# Nanobody mutations against a sigma factor region 4 protein

The target is an RNA polymerase sigma factor 70 region 4 type 2 domain-containing protein from Planctomycetia.

Target sequence: MTPEMLANLISAHAAPLVLFARQWCALPDDVVQEAFVQLHLQQPPPDDPVAWLYRVVRNRAVSASRSDRRRRDRESRRAVDAGWFQPAPDGDRLDRIAAMDALQELPLPEREIIIAHLWGGLTFAQIGGLVDCSAATAFRRYQTALQQLRTRLGVSCPNSN

Starting nanobody, numbered sequentially: QVQLVESGGGLVQAGGSLRLSCAASGRTFDLILVGWFRQAQGKEREFVATINLLNGRTYYTNSVKGRFTISRDDATNTVYLQMNSLKPEDTAIYYCAAASNWNGSNRLTPSQVNYWGQGTQVTVSS

Structure prediction before any mutation:
């Protein structure tokens, strides 16, 4: 894999992968960084580097979360406002925060499907391989989860007090 | 997958109004950003307006703020562009555009667009 190819993958996918890993572990940047190192070392390179990265990151984030419980309690108090999204106008910051809050209200399996498709751009076939279901099942789960996310974000009634 | 069909273009005098429609069909549940671009003869395609289908936020290019309004009808999967106080410089082919991703910005760029409509001509005479 050429340095240019790796740099393009990092530019396009590091931020969504960090958001994805954060669903399990306290130090998602370390998990994602190591996954890119392992991708660089793969011989031969995987046919689908993006799907490969999501699988590796998922596996390592789950493993890291098991060892993180005690350390995370001490370190998670320093929550970092990382730029998980591509650069955007300052006015969108509140919309990004609202999306993350609404995402946390979903069950974890649904959160990973939302992140993988909405932010990561994975196809439903790739997601099915990631979460061990058919593409059709991944599609239906995404549809349901997106509707729930949209309801939490899009339903704003001034008189709901 | 998704088909976008524009309608409502035509000829109008300066100061007049038109309402463009973009009807989406197919697997429309996946759309996150829907908006409008326009292309005047001899110019590059430029962003006009976006609506975010998750949160209802809208974003407009500066030259149309206060004159154009983007809206949606969930029941019909249709996005509208109400164009008021039209000027000759608004003359262009207007394209509906949609994206199935959201990077946290309500502004749509051509590289993010997954689906384009065929375009509808708007001509504003003096």
């Amino acid at each position: 894999m050429t340095p240019e190819m790796l740099a393009n993958l990092i530019s396009a996918h590091a931020a969504p992968l960090v958001l994805f890993a954060r669903q399990w572990c306290a130090l998602p940047d370390d998990v994602v960084q190591e996954a890119f190192v392992q991708l660089h070392l793969q011989q031969p390179p995987p046919d689908d580097p993006v799907a490969w990265l999501y699988r590796v990151v998922r596996n390592r984030a789950v493993s890291a979360s098991r060892s993180d419980r005690r350390r995370r309690d001490r370190e998670s108090r320093r929550a970092v406002d990382a730029g998980w999204f591509q650069p955007a106008p300052d006015g969108d910051r509140l919309d990004r925060i609202a999306a993350m809050d609404a995402l946390q209200e979903l069950p974890l399996p649904e959160r990973e499907i939302i992140i993988a498709h909405l932010w990561g751009g994975l196809t439903f076939a790739q997601i099915g391989g990631l979460v061990d279901c058919s593409a059709a099942t991944a599609f239906r789960r995404y549809q349901t989860a997106l509707q729930q996310l949209r309801t939490r974000l899009g339903v704003s009634c001034p008189n709901s007090n | 997958q998704v088909q976008l069909v524009e309608s409502g273009g035509g000829l109008v005098q300066a100061g007049g109004s038109l309402r463009l429609s973009c009807a989406a069909s197919g697997r429309t549940f996946d759309l996150i950003l829907v908006g409008w671009f326009r292309q005047a003869q001899g110019k590059e395609r430029e962003f006009v307006a976006t609506i975010n289908l998750l949160n209802g936020r809208t974003y407009y290019t500066n030259s149309v703020k206060g004159r154009f309004t983007i809206s949606r009808d969930d029941a019909t999967n249709t996005v509208y562009l109400q164009m008021n106080s039209l000027k000759p410089e608004d003359t262009a082919i207007y394209y509906c555009a949609a994206a199935s991703n959201w990077n946290g910005s309500n502004r749509l760029t051509p590289s993010q667009v997954n689906y384009w409509g065929q375009g509808t001509q708007v001509t504003v005479s003096s």

All structures and outcomes here are computed rather than measured, and real binding may differ.

## 1. I32Q

The binder with I32Q is predicted to fall far short of the parent sequence, here the starting nanobody. Its Ile32, in CDR1, rests against target Leu118 and Leu146, whereas the glutamine variant cannot be placed reliably. A polar amide likely suits this hydrophobic patch poorly.

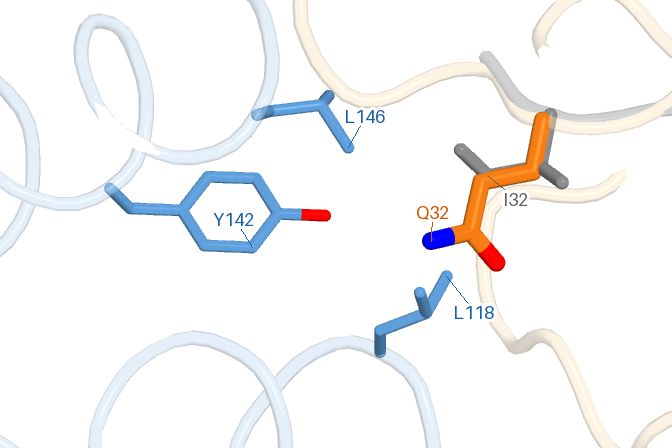
I32Q, overlaid on the parent's pose, with the old side chain in gray, the new in orange, and target Leu118, Tyr142 and Leu146 in blue. Only one of the repeated predictions is pictured each time, with dashes for its possible hydrogen bonds; the text follows the consensus of the predictions, so the two can differ.

## 2. N55D/N103G

Carrying N55D/N103G, the nanobody is expected to bind much more weakly than the parent sequence. Binder Asn55 (CDR2) grazes target Asp95, and binder Asn103 (CDR3) leans on target Gln86; the variant has no dependable pose. Charge repulsion from Asp95 or a loop loosened by glycine could each contribute.

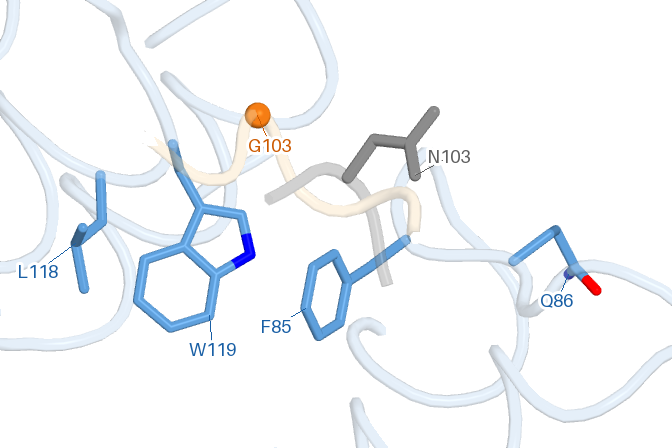
N103G with target Phe85, Gln86, Leu118 and Trp119.

## 3. N103R

For N103R, the predicted effect on binding is unfavorable. The parent's Asn103 meets target Gln86, but with arginine the binder's placement is uncertain. A long, charged side chain may fit less well here than a compact amide.

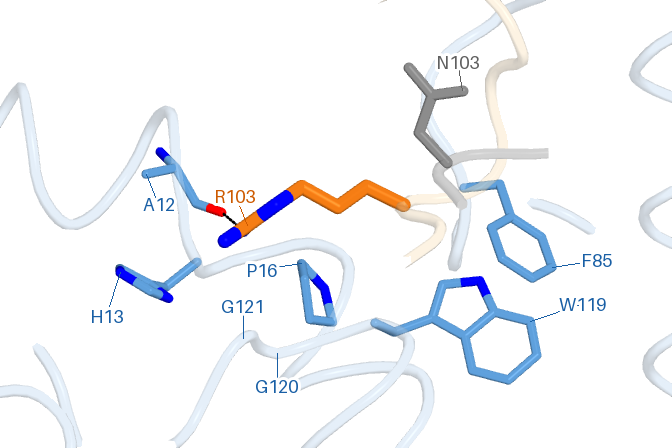
N103R with target Ala12, His13, Pro16, Phe85, Trp119, Gly120 and Gly121.

## 4. L54H

The binder with L54H underperforms the parent sequence by a wide predicted margin. Its Leu54, in CDR2, packs against target Arg150 and Leu153, and no convincing complex emerges with histidine. The polar ring is probably a poor substitute for that aliphatic surface.

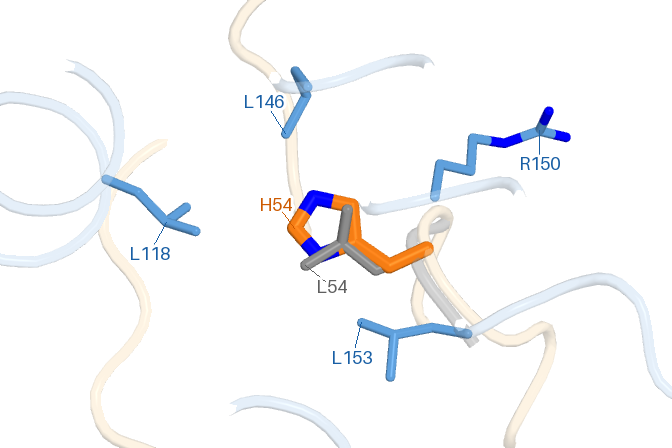
L54H, overlaid on the parent's pose, with target Leu118, Leu146, Arg150 and Leu153.

## 5. D30S/G104I

With D30S/G104I, the nanobody is modelled as a far weaker binder than the parent sequence. Binder Asp30 (CDR1) hydrogen-bonds to target His117, while binder Gly104 (CDR3) skims target Phe85, Ala88, Asp92 and Arg96. The variant has no reliable pose. Isoleucine may crowd the loop, but the two mutations' effects cannot be separated.

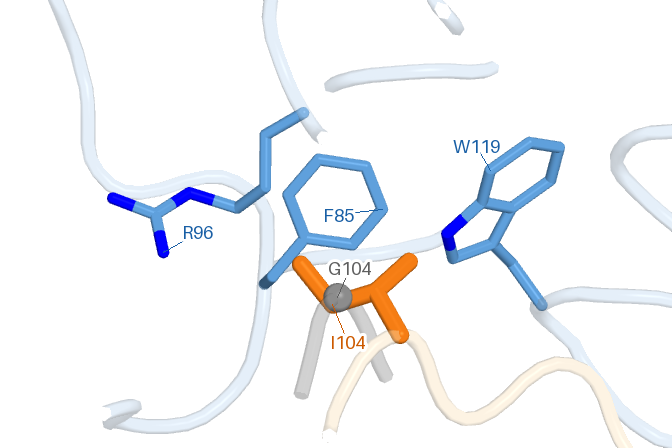
G104I, overlaid on the parent's pose, with target Phe85, Arg96 and Trp119.

## 6. N101T

The computed verdict on N101T is strongly favorable. In CDR3, Asn101 hydrogen-bonds to the backbone of target His117 and Leu118; Thr101 instead packs against Leu118. Threonine's methyl group plausibly suits this hydrophobic neighbor better than an amide does, and its branching may steady the loop. N101T joins the parent sequence.

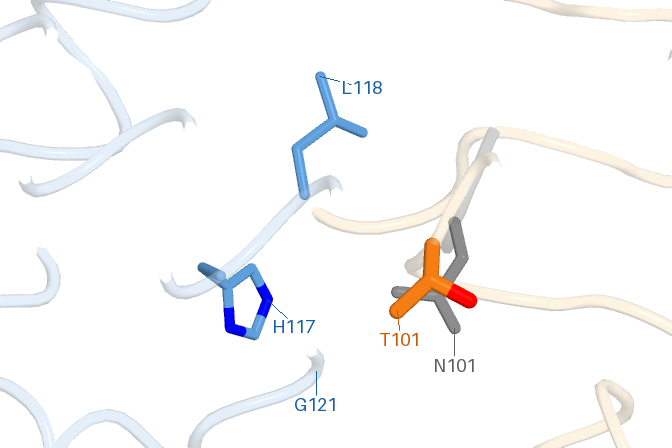
N101T with target His117, Leu118 and Gly121.

## 7. L53N/S105D

The binder with L53N/S105D is predicted to underperform the parent sequence. In CDR2, Leu53 only brushes target Arg150, whereas Asn53 hydrogen-bonds to it through the backbone. In CDR3, Ser105 lightly touches target Asp92 in this parent, and Asp105 brings a second negative charge close to it. Repulsion may outweigh the added bond, though neither mutation is tested alone.

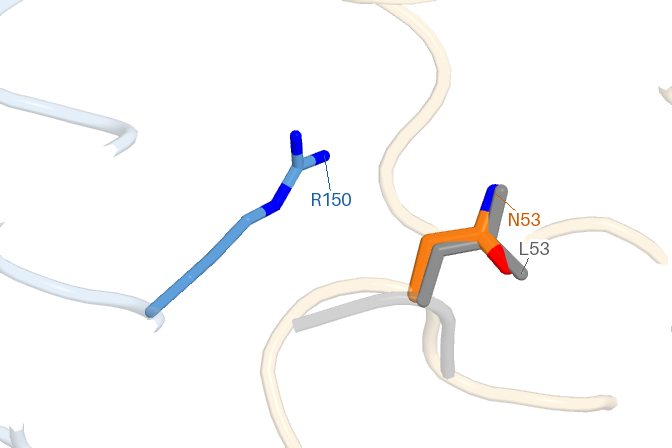
L53N with target Arg150.

## 8. L31F/L53V

Carrying L31F/L53V, the nanobody is expected to bind far more weakly than the parent sequence. The backbone of binder Leu31 (CDR1) hydrogen-bonds to target Arg150, which binder Leu53 grazes. The variant cannot be positioned with confidence, so the cause is unclear; either change in shape might disturb the loops around that arginine.

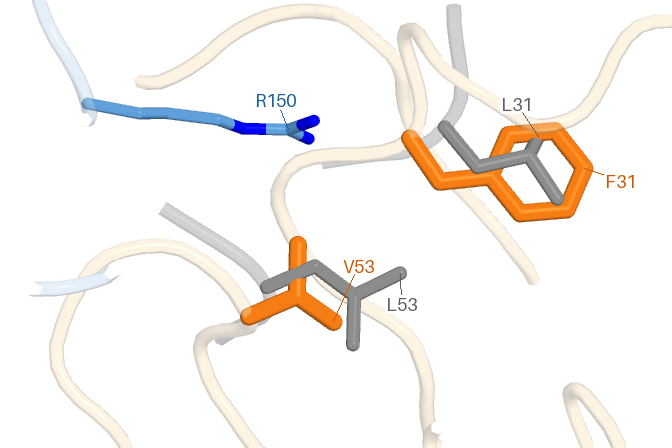
L31F/L53V with target Arg150.

## 9. L53F/R57Y

For L53F/R57Y, the binding prediction is strongly unfavorable. Binder Leu53 has little contact with target Arg150, but Arg57, also in CDR2, packs against target Asp95 and forms a salt bridge with it. No trustworthy pose remains after mutation. Losing the charge pair is a plausible cause, although phenylalanine's bulk may contribute.

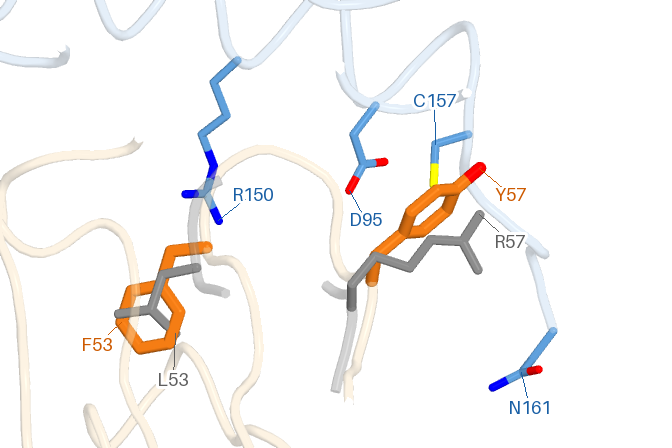
L53F/R57Y with target Asp95, Arg150, Cys157 and Asn161.

## 10. N55T

The binder with N55T trails the parent sequence in predicted binding. Where its Asn55 hardly reaches target Asp95, Thr55 packs against it and forms a hydrogen bond. Binder Phe29, Arg57 and Trp102 gain contacts with target Arg150, Gly91 and Arg96, respectively. However, binder Asp30 loses its hydrogen bond and packing with target His117, which may outweigh the gains in this background.

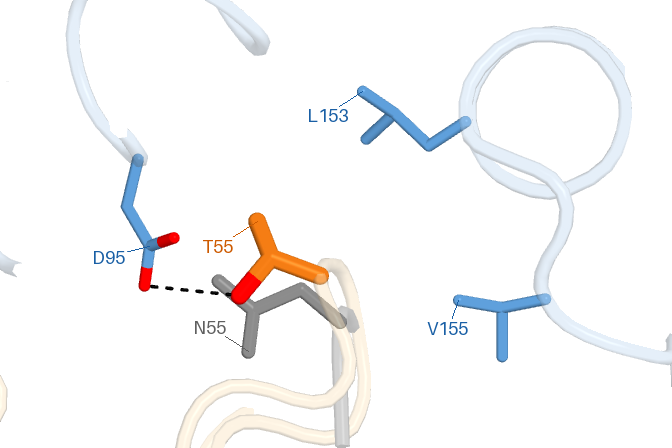
N55T with target Asp95, Leu153 and Val155.

## 11. G104A

With G104A, the nanobody is modelled as a weaker binder than the parent sequence. Its Gly104 skims target Asp92, Arg96 and Trp119, while Ala104 rests on target Phe85. Binder Leu54 and Trp102 also gain packing with target Leu146 and Leu118, respectively. These contacts do not explain the decline; the loop may need glycine's backbone freedom.

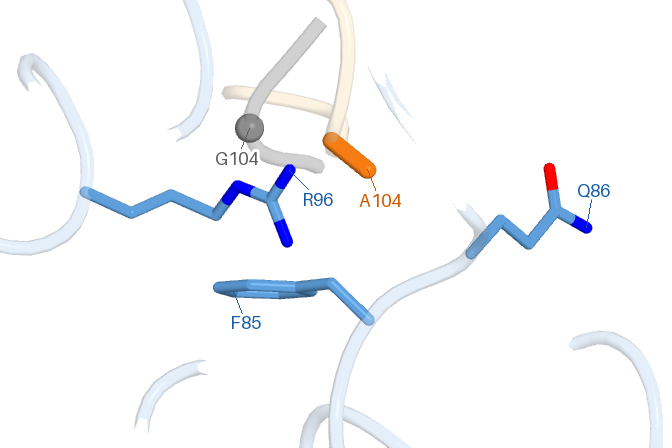
G104A with target Phe85, Gln86 and Arg96.

## 12. R27H/D30L

The computed effect of R27H/D30L on binding is favorable. In CDR1, His27 keeps the contact that Arg27 makes with target Phe139. Binder Leu30 trades aspartate's hydrogen bond and packing with target His117 for packing against target Phe124, Phe139 and Tyr142.

Binder Phe29 gains contact with target Phe139 and a backbone hydrogen bond to Arg150 but leaves Leu146, and binder Leu54 loses target Leu149. Leucine's fit among the aromatic rings is the likeliest benefit, though no variant isolates it. Both mutations are carried forward.

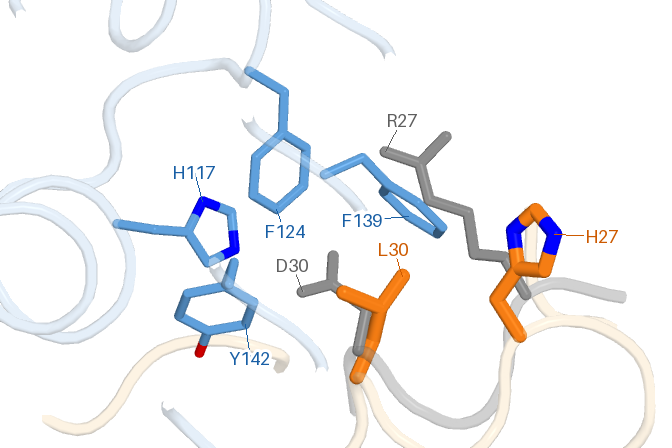
R27H/D30L with target His117, Phe124, Phe139 and Tyr142.

## 13. N103Q/G104D

The binder with N103Q/G104D is predicted to lag far behind the parent sequence. Its Asn103 brushes target Arg96 and Trp119, and its Gly104 brushes target Asp92 and Arg96; the variant's placement is unreliable. Despite such light contacts, this CDR3 segment seems sensitive to substitution, and an acid near Asp92 may add repulsion.

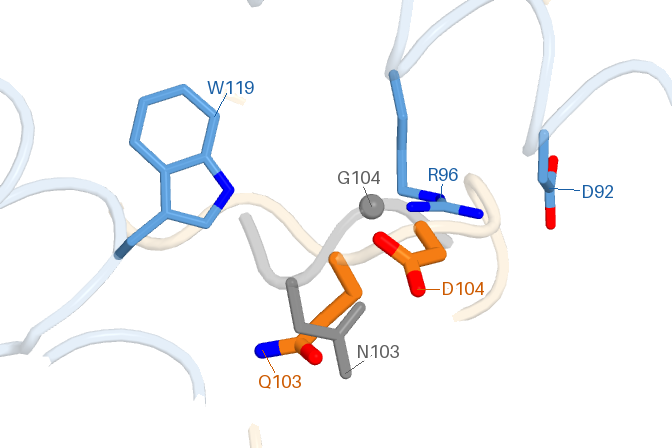
N103Q/G104D, overlaid on the parent's pose, with target Asp92, Arg96 and Trp119.

## 14. N55T

Carrying N55T, now alongside R27H/D30L, the nanobody is expected to bind more strongly than the parent sequence. Its Asn55 only grazes target Asp95 and Val155, while Thr55 again packs against and hydrogen-bonds to Asp95. Binder Arg57 adds packing with target Gly91 and a hydrogen bond to that residue's backbone. Unlike in trial 10, the binder has no Asp30 bond to lose, which may explain the reversal. N55T is kept.

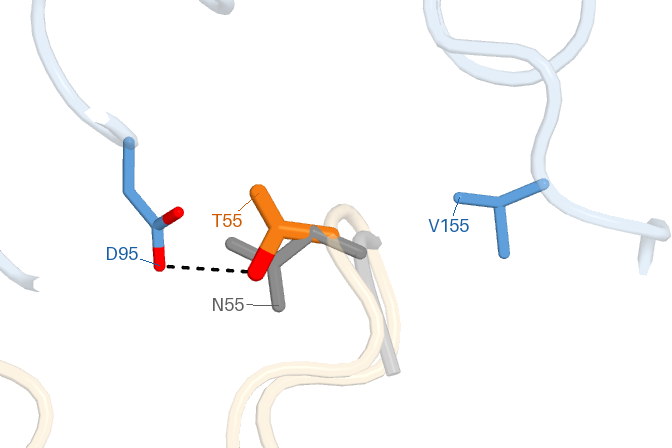
N55T with target Asp95 and Val155.

## 15. L54R/N106H

For L54R/N106H, the predicted outcome is strongly unfavorable. The binder adopts a different pose: its Leu54 lies against target Arg150 and Leu153, but Arg54 meets target Leu118, Trp119 and Gly121, hydrogen-bonding to the Leu118 backbone. In CDR3, Asn106 hydrogen-bonds to target Asp92 and Asp95, whereas His106 finds no consistent partner. The pair probably removes two anchors at once.

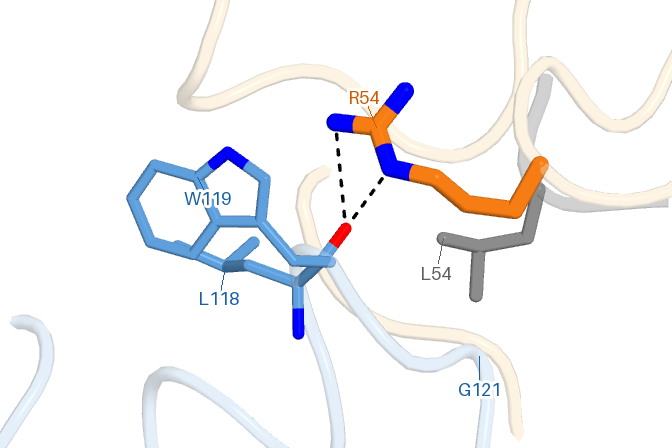
L54R, with the parent overlaid on the new pose, and target Leu118, Trp119 and Gly121.

## 16. S100W

The binder with S100W is predicted to underperform the parent sequence heavily. In CDR3, Ser100 lightly touches target His117, Leu118 and Tyr142. Trp100 packs against target His117 and Gly121, while binder Phe29 loses its packing with target Tyr142. The bulky indole may gain its contacts at the expense of CDR1's fit.

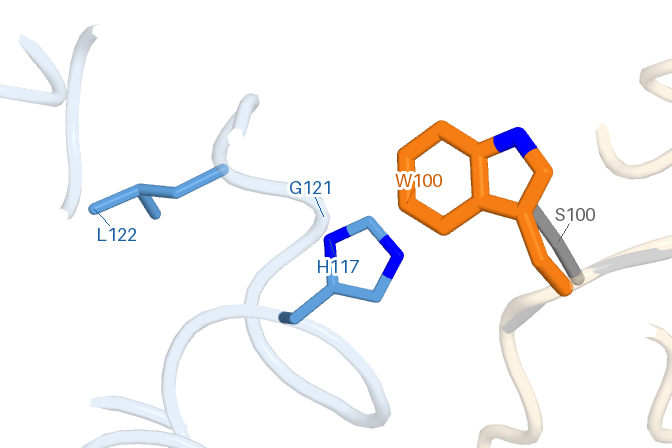
S100W with target His117, Gly121 and Leu122.

## Final design and target preferences

The best design carries R27H/D30L/N55T/N101T. It is predicted to bind far better than the starting nanobody, with a confidently modelled interface.

Final sequence: QVQLVESGGGLVQAGGSLRLSCAASGHTFLLILVGWFRQAQGKEREFVATINLLTGRTYYTNSVKGRFTISRDDATNTVYLQMNSLKPEDTAIYYCAAASTWNGSNRLTPSQVNYWGQGTQVTVSS

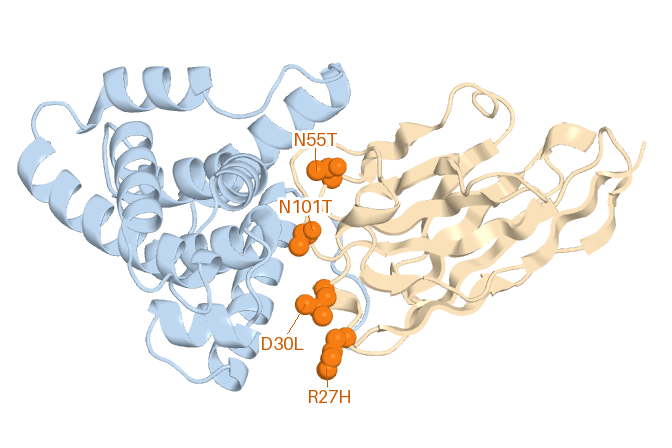
The final complex, with the target in pale blue, the binder in pale orange and the R27H/D30L/N55T/N101T side chains as orange spheres.

The predictions favor nonpolar packing along the target's helices. Binder Phe29 and Leu30, flanked by His27, cover the aromatic patch around target Phe139. Binder Ile32 and the small, branched Thr101 meet target Leu118, binder Leu54 meets target Leu153, and binder Trp102 spans target Asp95, Arg96, Ala99 and Trp119. Target Arg150 hydrogen-bonds to the binder's backbone at positions 29, 31 and 53.

Near target Asp92 and Asp95, the favored partners are hydrogen-bond donors and a positive charge: binder Asn106, Arg57 and Thr55, the last helping only once R27H/D30L is present.

The predictions argue against polar replacements at binder positions 32 and 54, tryptophan at 100, and replacing Asn103 or Gly104. Acids near the target's aspartates also look unfavorable, though that evidence comes only from paired mutations.